Researcher: The target is a bacterial thioredoxin-dependent peroxiredoxin, an enzyme that reduces peroxides. Its sequence: MTSKLTSGGTLPALTLPLAQGGEITLGKATQPGVWQIVIVYRGLHCPVCNSYLKRLEELREGFAKAGAELVGVSADPLEKAQSMVTNHGLHFPVAYGLSIEQMRELGLYISDPRSAEETDRPFAEPATFAVNADGRLHLIEISNTPFNRADLAELLDTVEWVKENNYPIRGTHL

The starting 66-residue minibinder: NARLERIYERFGDRHPRLREMFLEVKEDYEANLEARDNGDPDYDEEELISMEFMFDEFEDYLDALQ

The predicted pose of the binder on its target:
């Protein structure tokens, strides 16, 4: 009970190691006034995820201009997360090593690999969390398929518009 | 590749976004196979395997839509 995140609530404060070294805390931007966009991806084994993170990098400076930091996160081990970074020249932080318990805490759908050749562990299906400057969940998208995930250009446009117009957090009825 | 052509045909005009996702994976797969056929010892076998599993995902998804 309790895996559903509350809109306008807080993201569980999970501190995870980065492929680039150091750590990041999900739900906690590194600068005042900045949003944190958390992109959960399936892993290096997912070609669609590879394309998606490459696209996210192409938009990274647009997100920064809008006052939003990015973080990618998966259940991958260090070596696979490093490959994701180096293969696509990613400049945003990539966190790794989500446990099954942590994936459940975030309300993520979890898949088993089709075989040991696909990957070595259970992994999260895609999700997007937009945490605003007050540390509140403004956008929650959780998918159970590799084929449905936030459109990144639309996500950027939404962040810009929400901040510029003070659009309220919706979906807050308990 | 006959399998990949059949998957492509199954999307038709009803699923343009998914069809584009599939084409991107298919093109990367074909490029990787060409590198292997040209004797490039550094072609990426793990990527080929990953793409084959993604083709399985596309087929399962299309089967569920029927």
């Amino acid at each position: 009970m309790t895996s559903k995140l509350t809109s306008g609530g807080t993201l569980p404060a999970l501190t995870l190691p980065l492929a680039q070294g150091g750590e990041i805390t999900l739900g906690k931007a590194t600068q005042p006034g900045v949003w944190q966009i958390v992109i959960v991806y399936r892993g290096l084994h997912c070609p669609v995820c590879n394309s998606y993170l490459k696209r996210l990098e192409e938009l990274r400076e647009g997100f920064a201009k809008a006052g939003a930091e990015l973080v990618g996160v998966s259940a991958d081990p260090l070596e696979k997360a490093q490959s994701m970074v180096t293969n696509h020249g990613l400049h945003f932080p990539v966190a790794y090593g989500l446990s099954i318990e942590q994936m459940r805490e975030l309300g993520l759908y979890i898949s088993d690999p089709r075989s040991a050749e696909e990957t070595d562990r259970p992994f999260a299906e895609p999700a997007t969390f937009a945490v605003n400057a007050d540390g509140r969940l403004h956008l929650i998208e959780i998918s159970n398929t590799p084929f449905n995930r936030a459109d990144l250009a639309e996500l950027l446009d939404t962040v810009e518009w929400v901040k510029e117009n003070n659009y309220p957090i919706r979906g807050t009825h308990l | 590749n006959a399998r990949l052509e059949r998957i492509y045909e199954r999307f038709g005009d009803r699923h343009p976004r998914l069809r584009e996702m599939f084409l991107e994976v298919k093109e990367d797969y074909e490029a990787n196979l060409e590198a292997r056929d040209n004797g490039d010892p550094d072609y990426d076998e793990e990527e080929l395997i990953s793409m084959e599993f993604m083709f399985d995902e596309f087929e399962d998804y299309l089967d569920a839509l029927q």

Where does it sit?

Modeller: Binder helices 2 and 3 cover the target's hydrophobic P47, V48 and F147, beside a charged loop carrying R114, E117 and E118. Every structure and effect on binding here comes from computation rather than experiment.

Researcher: Is E57->R + Y61->G a stronger or weaker binder than the start?

Modeller: Far weaker, by prediction. In helix 3, E57 forms salt bridges with target R42 and R114, while Y61 rests against target F147. Reversing the charge and removing the ring probably undermine both, and no reliable pose emerges.

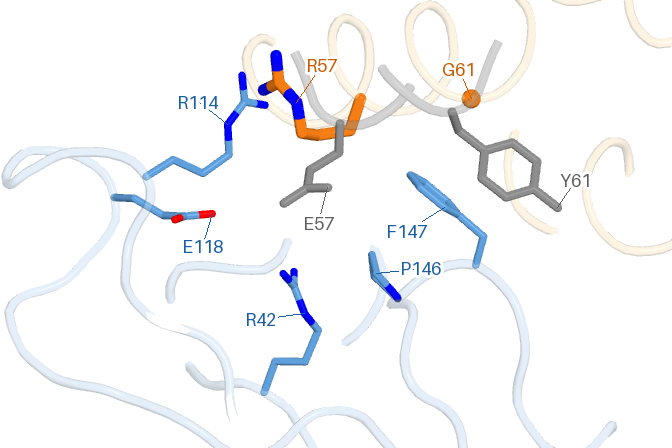
E57->R + Y61->G near target R42, R114 and F147, with old side chains gray, new ones orange and target residues blue. Dashes in these pictures mark polar contacts in a single prediction; some don't hold up in repeat predictions, and the text doesn't count them.

Researcher: Does R17->L + E24->D + F58->S leave binding unchanged?

Modeller: No, predicted binding drops sharply. Binder R17 and E24 hydrogen-bond to the target's F147 backbone and S51, respectively, and F58 touches the F147 ring. The variant cannot be placed confidently, perhaps because leucine cannot make arginine's bond and serine buries little surface.

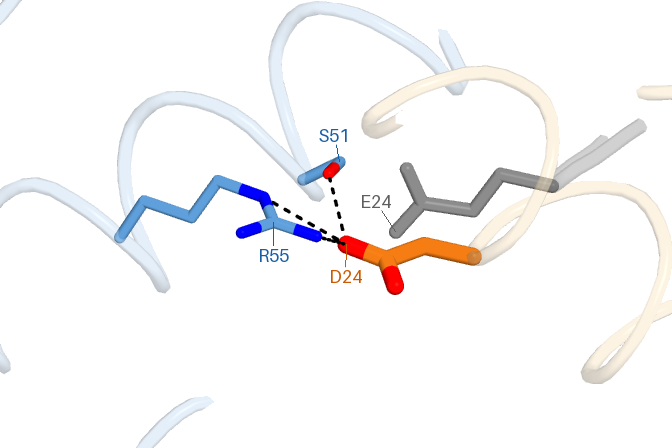
E24->D beside target S51 and R55.

Researcher: Does E24->D + F53->L hold the target more tightly?

Modeller: Seemingly yes, as modelled, and it becomes the current lead. In helix 2, D24 trades the hydrogen bond to target S51 for a salt bridge with R55. In helix 3, L53 still meets target E117 and E118 but leaves R114. The new bridge may outweigh the losses, which include binder E57's bridge to target R42, though neither mutation is isolated.

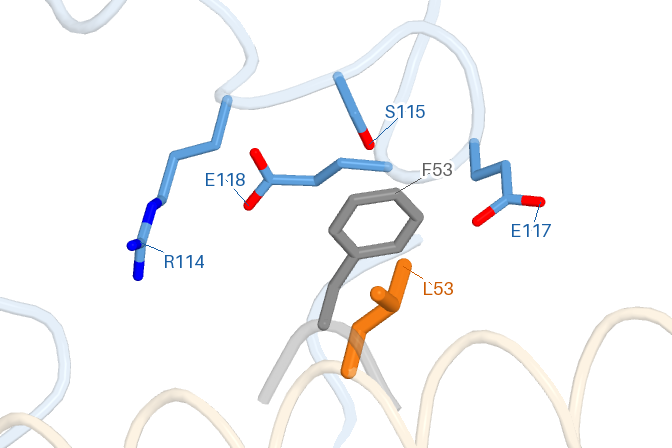
F53->L beside target R114, E117 and E118.

Researcher: Quick check on R17->L + L53->F + E57->I: gain, loss or wash?

Modeller: A large predicted loss. The binder adopts a different pose, with position 53 moving from target E117 and E118 to L44, N87 and H88. Isoleucine cannot replace E57's salt bridge to target R114, which may help orient helix 3.

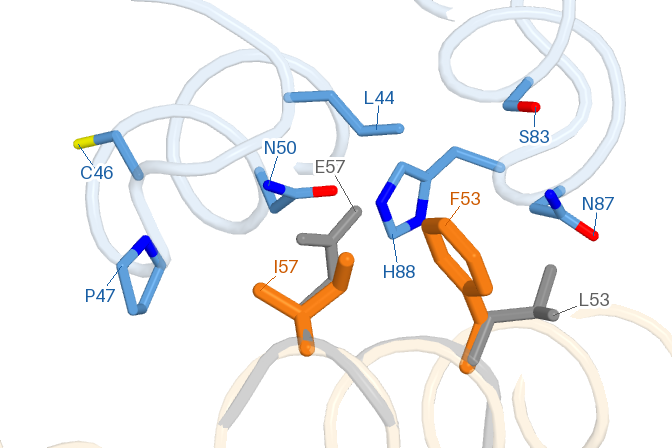
L53->F + E57->I near target L44, P47, N87 and H88, with the old binder laid onto the new pose.

Researcher: Should I expect R17->M + M21->V + D24->E to leave binding intact or change it?

Modeller: Expect a change, much for the worse. These helix 2 positions hold the target's R149 backbone, V48 and F147, and R55, respectively. Methionine lacks arginine's hydrogen-bond donors and valine has little reach, but without a dependable pose the cause is uncertain.

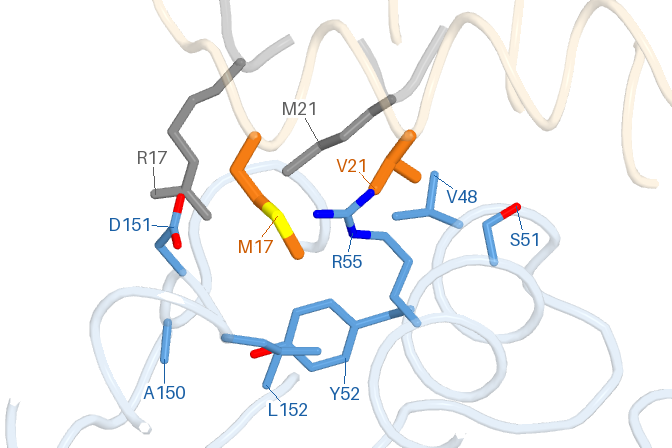
R17->M + M21->V near target V48, Y52 and D151.

Researcher: Is R17->W + E20->A + D60->F better, worse or the same as the current lead?

Modeller: Far worse, as computed. W17 lies against target Y52 and D151 instead of bonding to the R149 backbone. The salt bridges from binder E20 and D60 to target R55 and R114 also vanish, suggesting hydrophobic groups substitute poorly for these polar links.

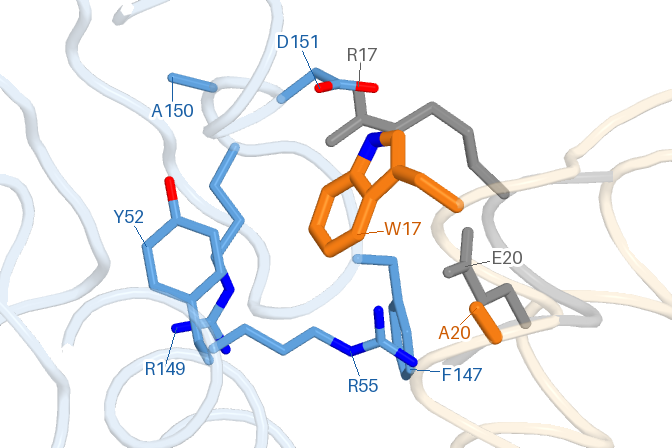
R17->W + E20->A near target Y52, R55, R149 and D151.

Researcher: Is V25->I + Y61->F + L62->V stronger or weaker?

Modeller: Much weaker in the prediction. Binder V25 sits on target P47 and V48, and Y61 on F147, while binder L62 makes no lasting contact. These contacts do not explain why such conservative mutations leave no reliable pose.

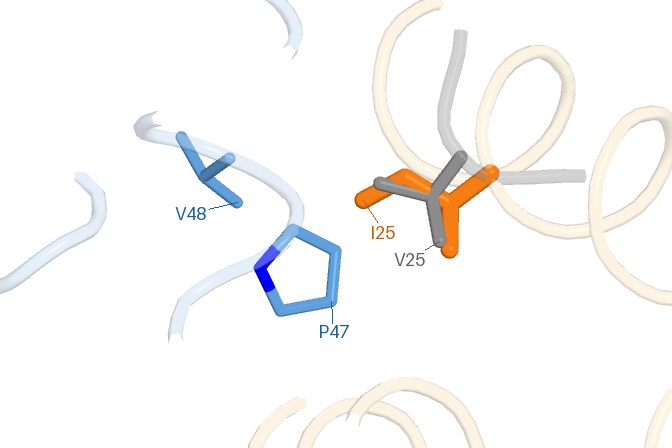
V25->I beside target P47 and V48.

Researcher: Does S50->N + M54->F + E57->P + F58->Y leave binding unchanged?

Modeller: No, computed binding falls steeply. In the current lead, M54 and F58 cover target V48 and F147, and E57 pairs with target R114. No convincing complex forms: bulkier groups may crowd the patch, while proline removes the charge and probably distorts helix 3.

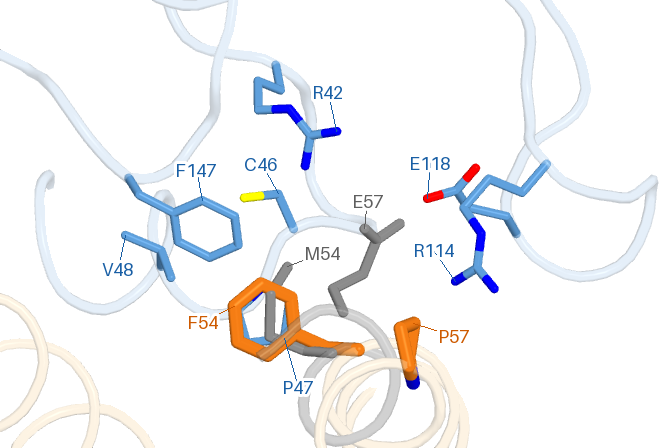
M54->F + E57->P near target P47, V48, R114 and F147.

Researcher: Does R17->E + E20->I + L53->P grip more tightly?

Modeller: Seemingly not; its predicted grip loosens greatly. E17 cannot donate arginine's hydrogen bond to target R149, and I20 cannot pair with target R55. Proline may also disrupt helix 3 where it meets target E117 and E118, though the placement is uncertain.

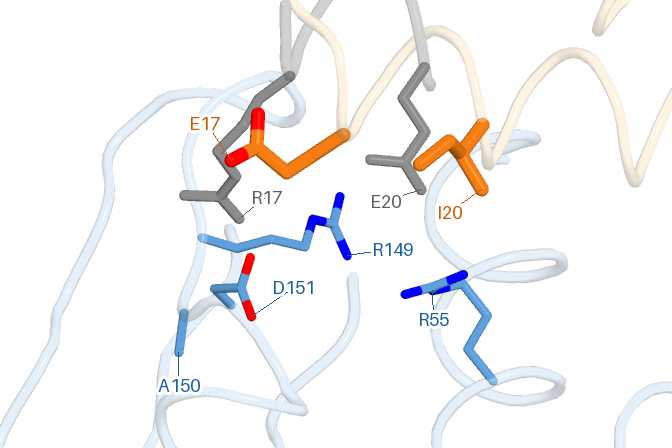
R17->E + E20->I near target R55, R149 and D151.

Researcher: M21->Q + E27->A + E46->Q + E47->A: gain, loss or wash?

Modeller: A predicted gain, making this the current lead. Q21 keeps methionine's contacts with target V48 and F147, and its amide adds a hydrogen bond to the F147 backbone. Binder Q46 grazes target E117, while binder positions 27 and 47 stay out of steady contact. The new bond may help, as may shedding negative charge.

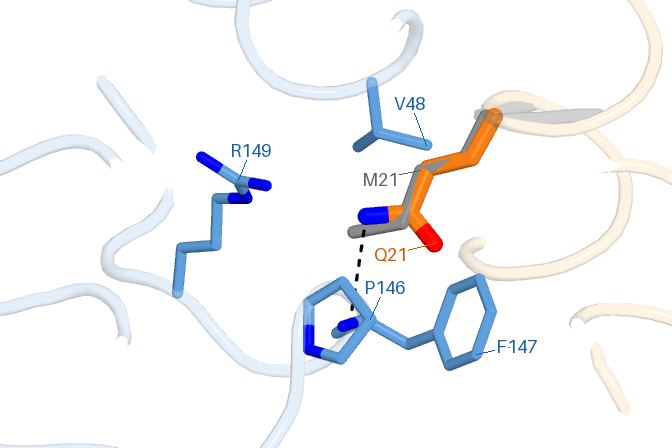
M21->Q beside target V48 and F147.

Researcher: Should Q21->E + S50->K + L53->M + E57->D leave binding intact?

Modeller: No, expect it to worsen greatly. E21 gains a salt bridge to target R149 but loses the F147 backbone bond, and K50 bonds to target E117's backbone. The shorter D57 still pairs with target R114, but binder D60 no longer does. The new links apparently fail to compensate.

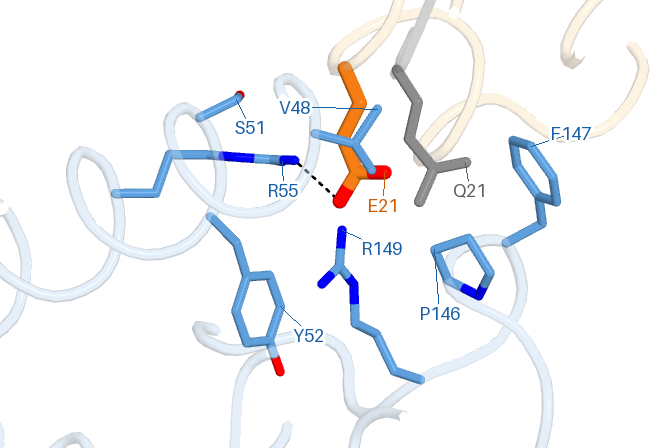
Q21->E near target V48, F147 and R149.

Researcher: Is A35->L + S50->N + M51->F better, worse or the same?

Modeller: Better, as predicted, so it becomes the current lead. Where binder S50 merely touches target H45 and P47, N50 hydrogen-bonds to the H45 and E118 backbones, plausibly because its amide reaches further. Binder Q46 also bonds to target E117's backbone. F51 retains the contact with target P47, and L35 has no steady partner. The mutations' shares cannot be separated.

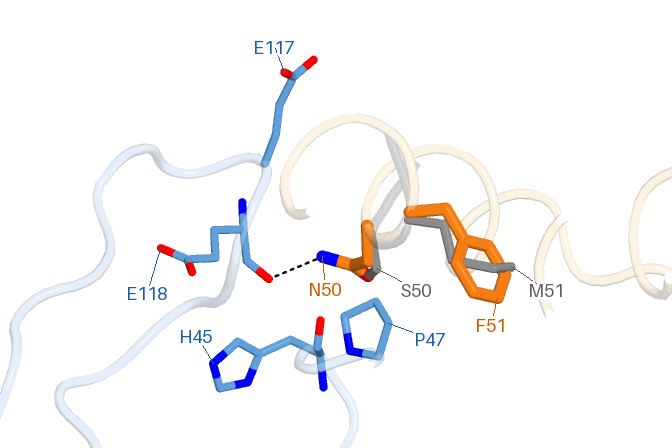
S50->N + M51->F beside target H45, P47 and E118.

Researcher: Is D28->W + N50->L + M54->I + E57->W stronger or weaker?

Modeller: Far weaker, as modelled. It strips the polar groups linking binder D28 to target S51 and K54, binder N50 to the target backbone, and E57 to target R114. That, with the tryptophans' bulk, may explain why no trustworthy pose appears.

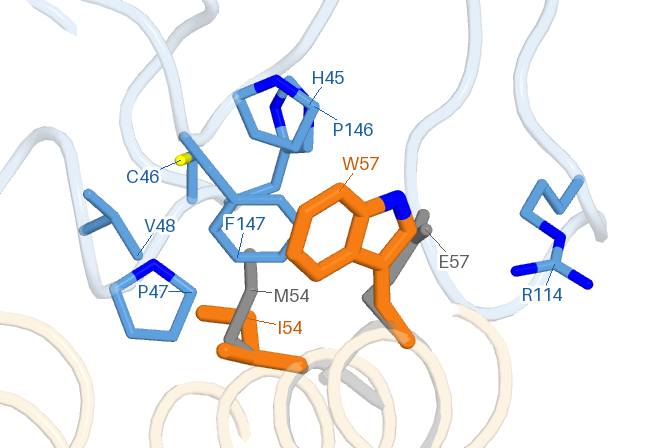
M54->I + E57->W near target P47, R114 and F147, with the variant laid onto the earlier design's pose.

Researcher: Does N50->L + E57->Q + D60->W + Y61->F leave binding unchanged?

Modeller: No, predicted binding declines heavily. F61 still touches target F147, but L50 loses the backbone hydrogen bonds, and neither Q57 nor W60 forms a salt bridge with target R114. A new bridge from binder R17 to target D151 seems insufficient to offset this.

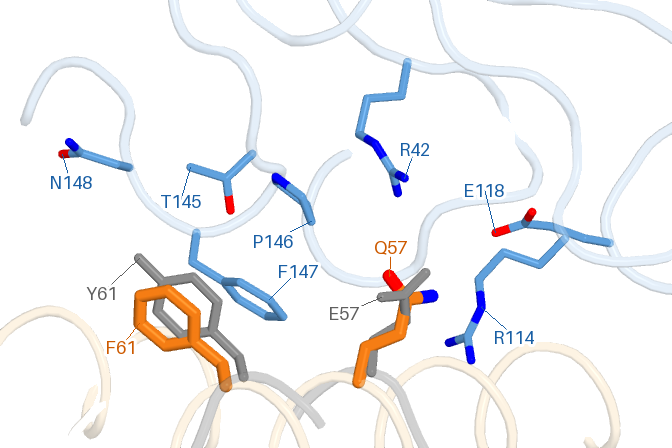
E57->Q + Y61->F near target R114, E118 and F147.

Researcher: Does R17->Q + M54->Y + E57->W hold on more tightly?

Modeller: Seemingly not; its modelled hold is far looser. Y54 keeps methionine's hydrophobic partners, but Q17 lets go of target R149. W57 leans on target R114 without pairing charges, and binder D60's bridge goes too. Lost polar anchoring is a likely cause.

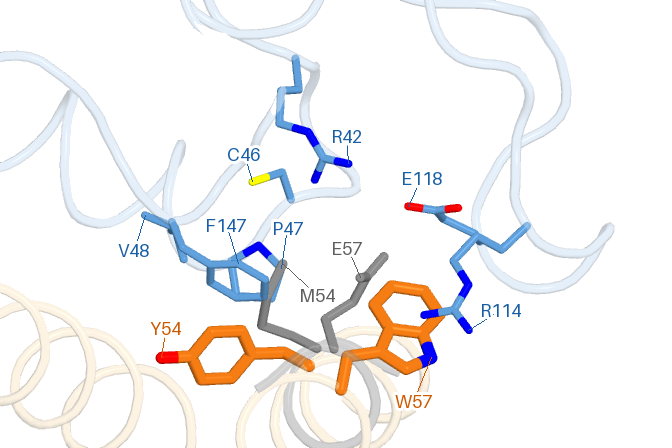
M54->Y + E57->W near target P47, V48, R114 and F147.

Researcher: L18->Q + V25->L + F51->W + E57->S: gain, loss or wash?

Modeller: A large computed loss. Q18 adds a hydrogen bond to target F147's backbone, and L25 and W51 keep their partners. However, S57 offers target R114 only a hydrogen bond, and binder N50 loses its bond to target E118. Those losses may dominate.

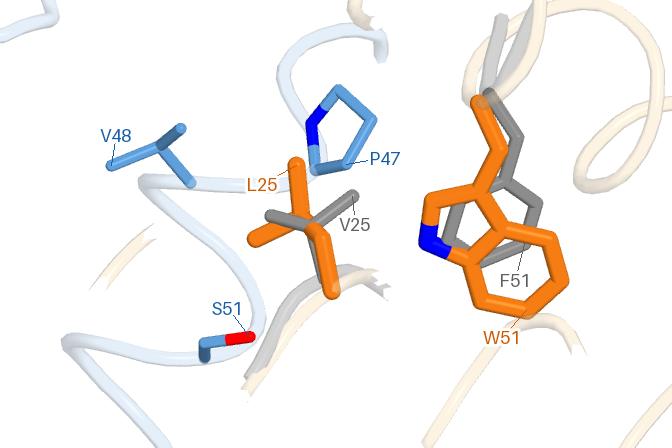
V25->L + F51->W beside target P47, V48 and S51.

Researcher: Should I expect Q46->Y + M54->E + Y61->I to change binding?

Modeller: Yes, it is predicted to be much worse. Glutamate would put a charge where binder M54 covers target P47, V48 and F147, which is probably costly. The amide bonding to target E117 and the ring against F147 also go, and the pose is unresolved.

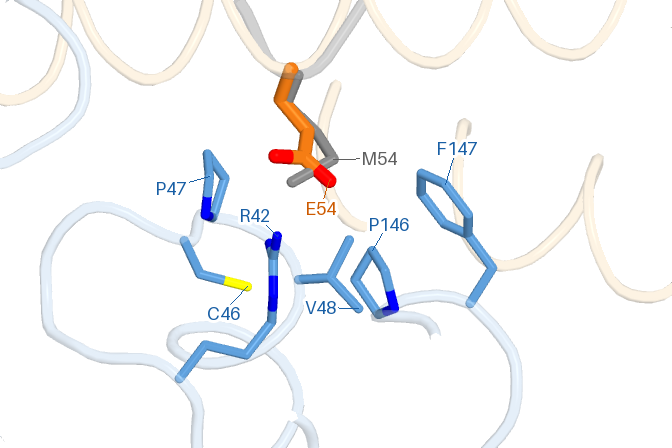
M54->E near target P47, V48 and F147.

Researcher: Which design comes out best?

Modeller: The one carrying M21->Q + E24->D + E27->A + A35->L + E46->Q + E47->A + S50->N + M51->F + F53->L, with a confidently modelled interface and far better predicted binding than the start. Its sequence: NARLERIYERFGDRHPRLREQFLDVKADYEANLELRDNGDPDYDEQALINFELMFDEFEDYLDALQ

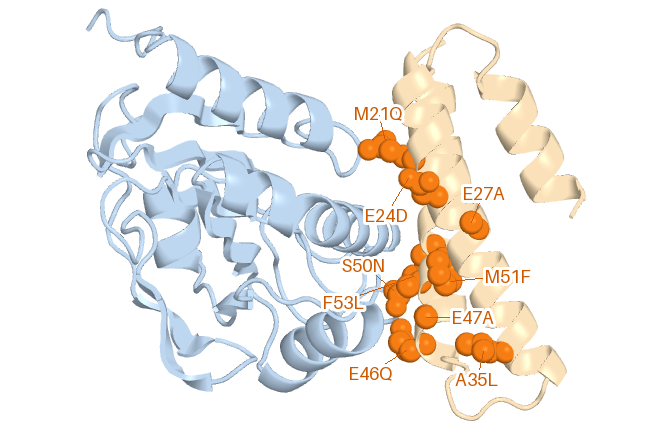
The final complex, with the target pale blue, the binder pale orange and side chains differing from the start as orange spheres.

Researcher: What does this target want from a binder?

Modeller: The predictions favor a hydrophobic center, with binder L18, V25, F51, M54, F58 and Y61 covering target P47, V48 and F147, and binder L53 against the charged loop. Around it, they favor hydrogen bonds to the target backbone from binder R17 and the amides Q21, Q46 and N50. Binder acids meet the target's basic residues: E20 and D24 at R55, D28 at K54, and E57 and D60 at R114.

They disfavor prolines in helix 3, charge at binder position 54, and replacing polar anchors with hydrophobic bulk. Every variant altering binder R17, M54, E57 or Y61 fares far worse in the predictions. Those mutations always come with others, so individual blame is uncertain, but keeping these residues is the safer choice.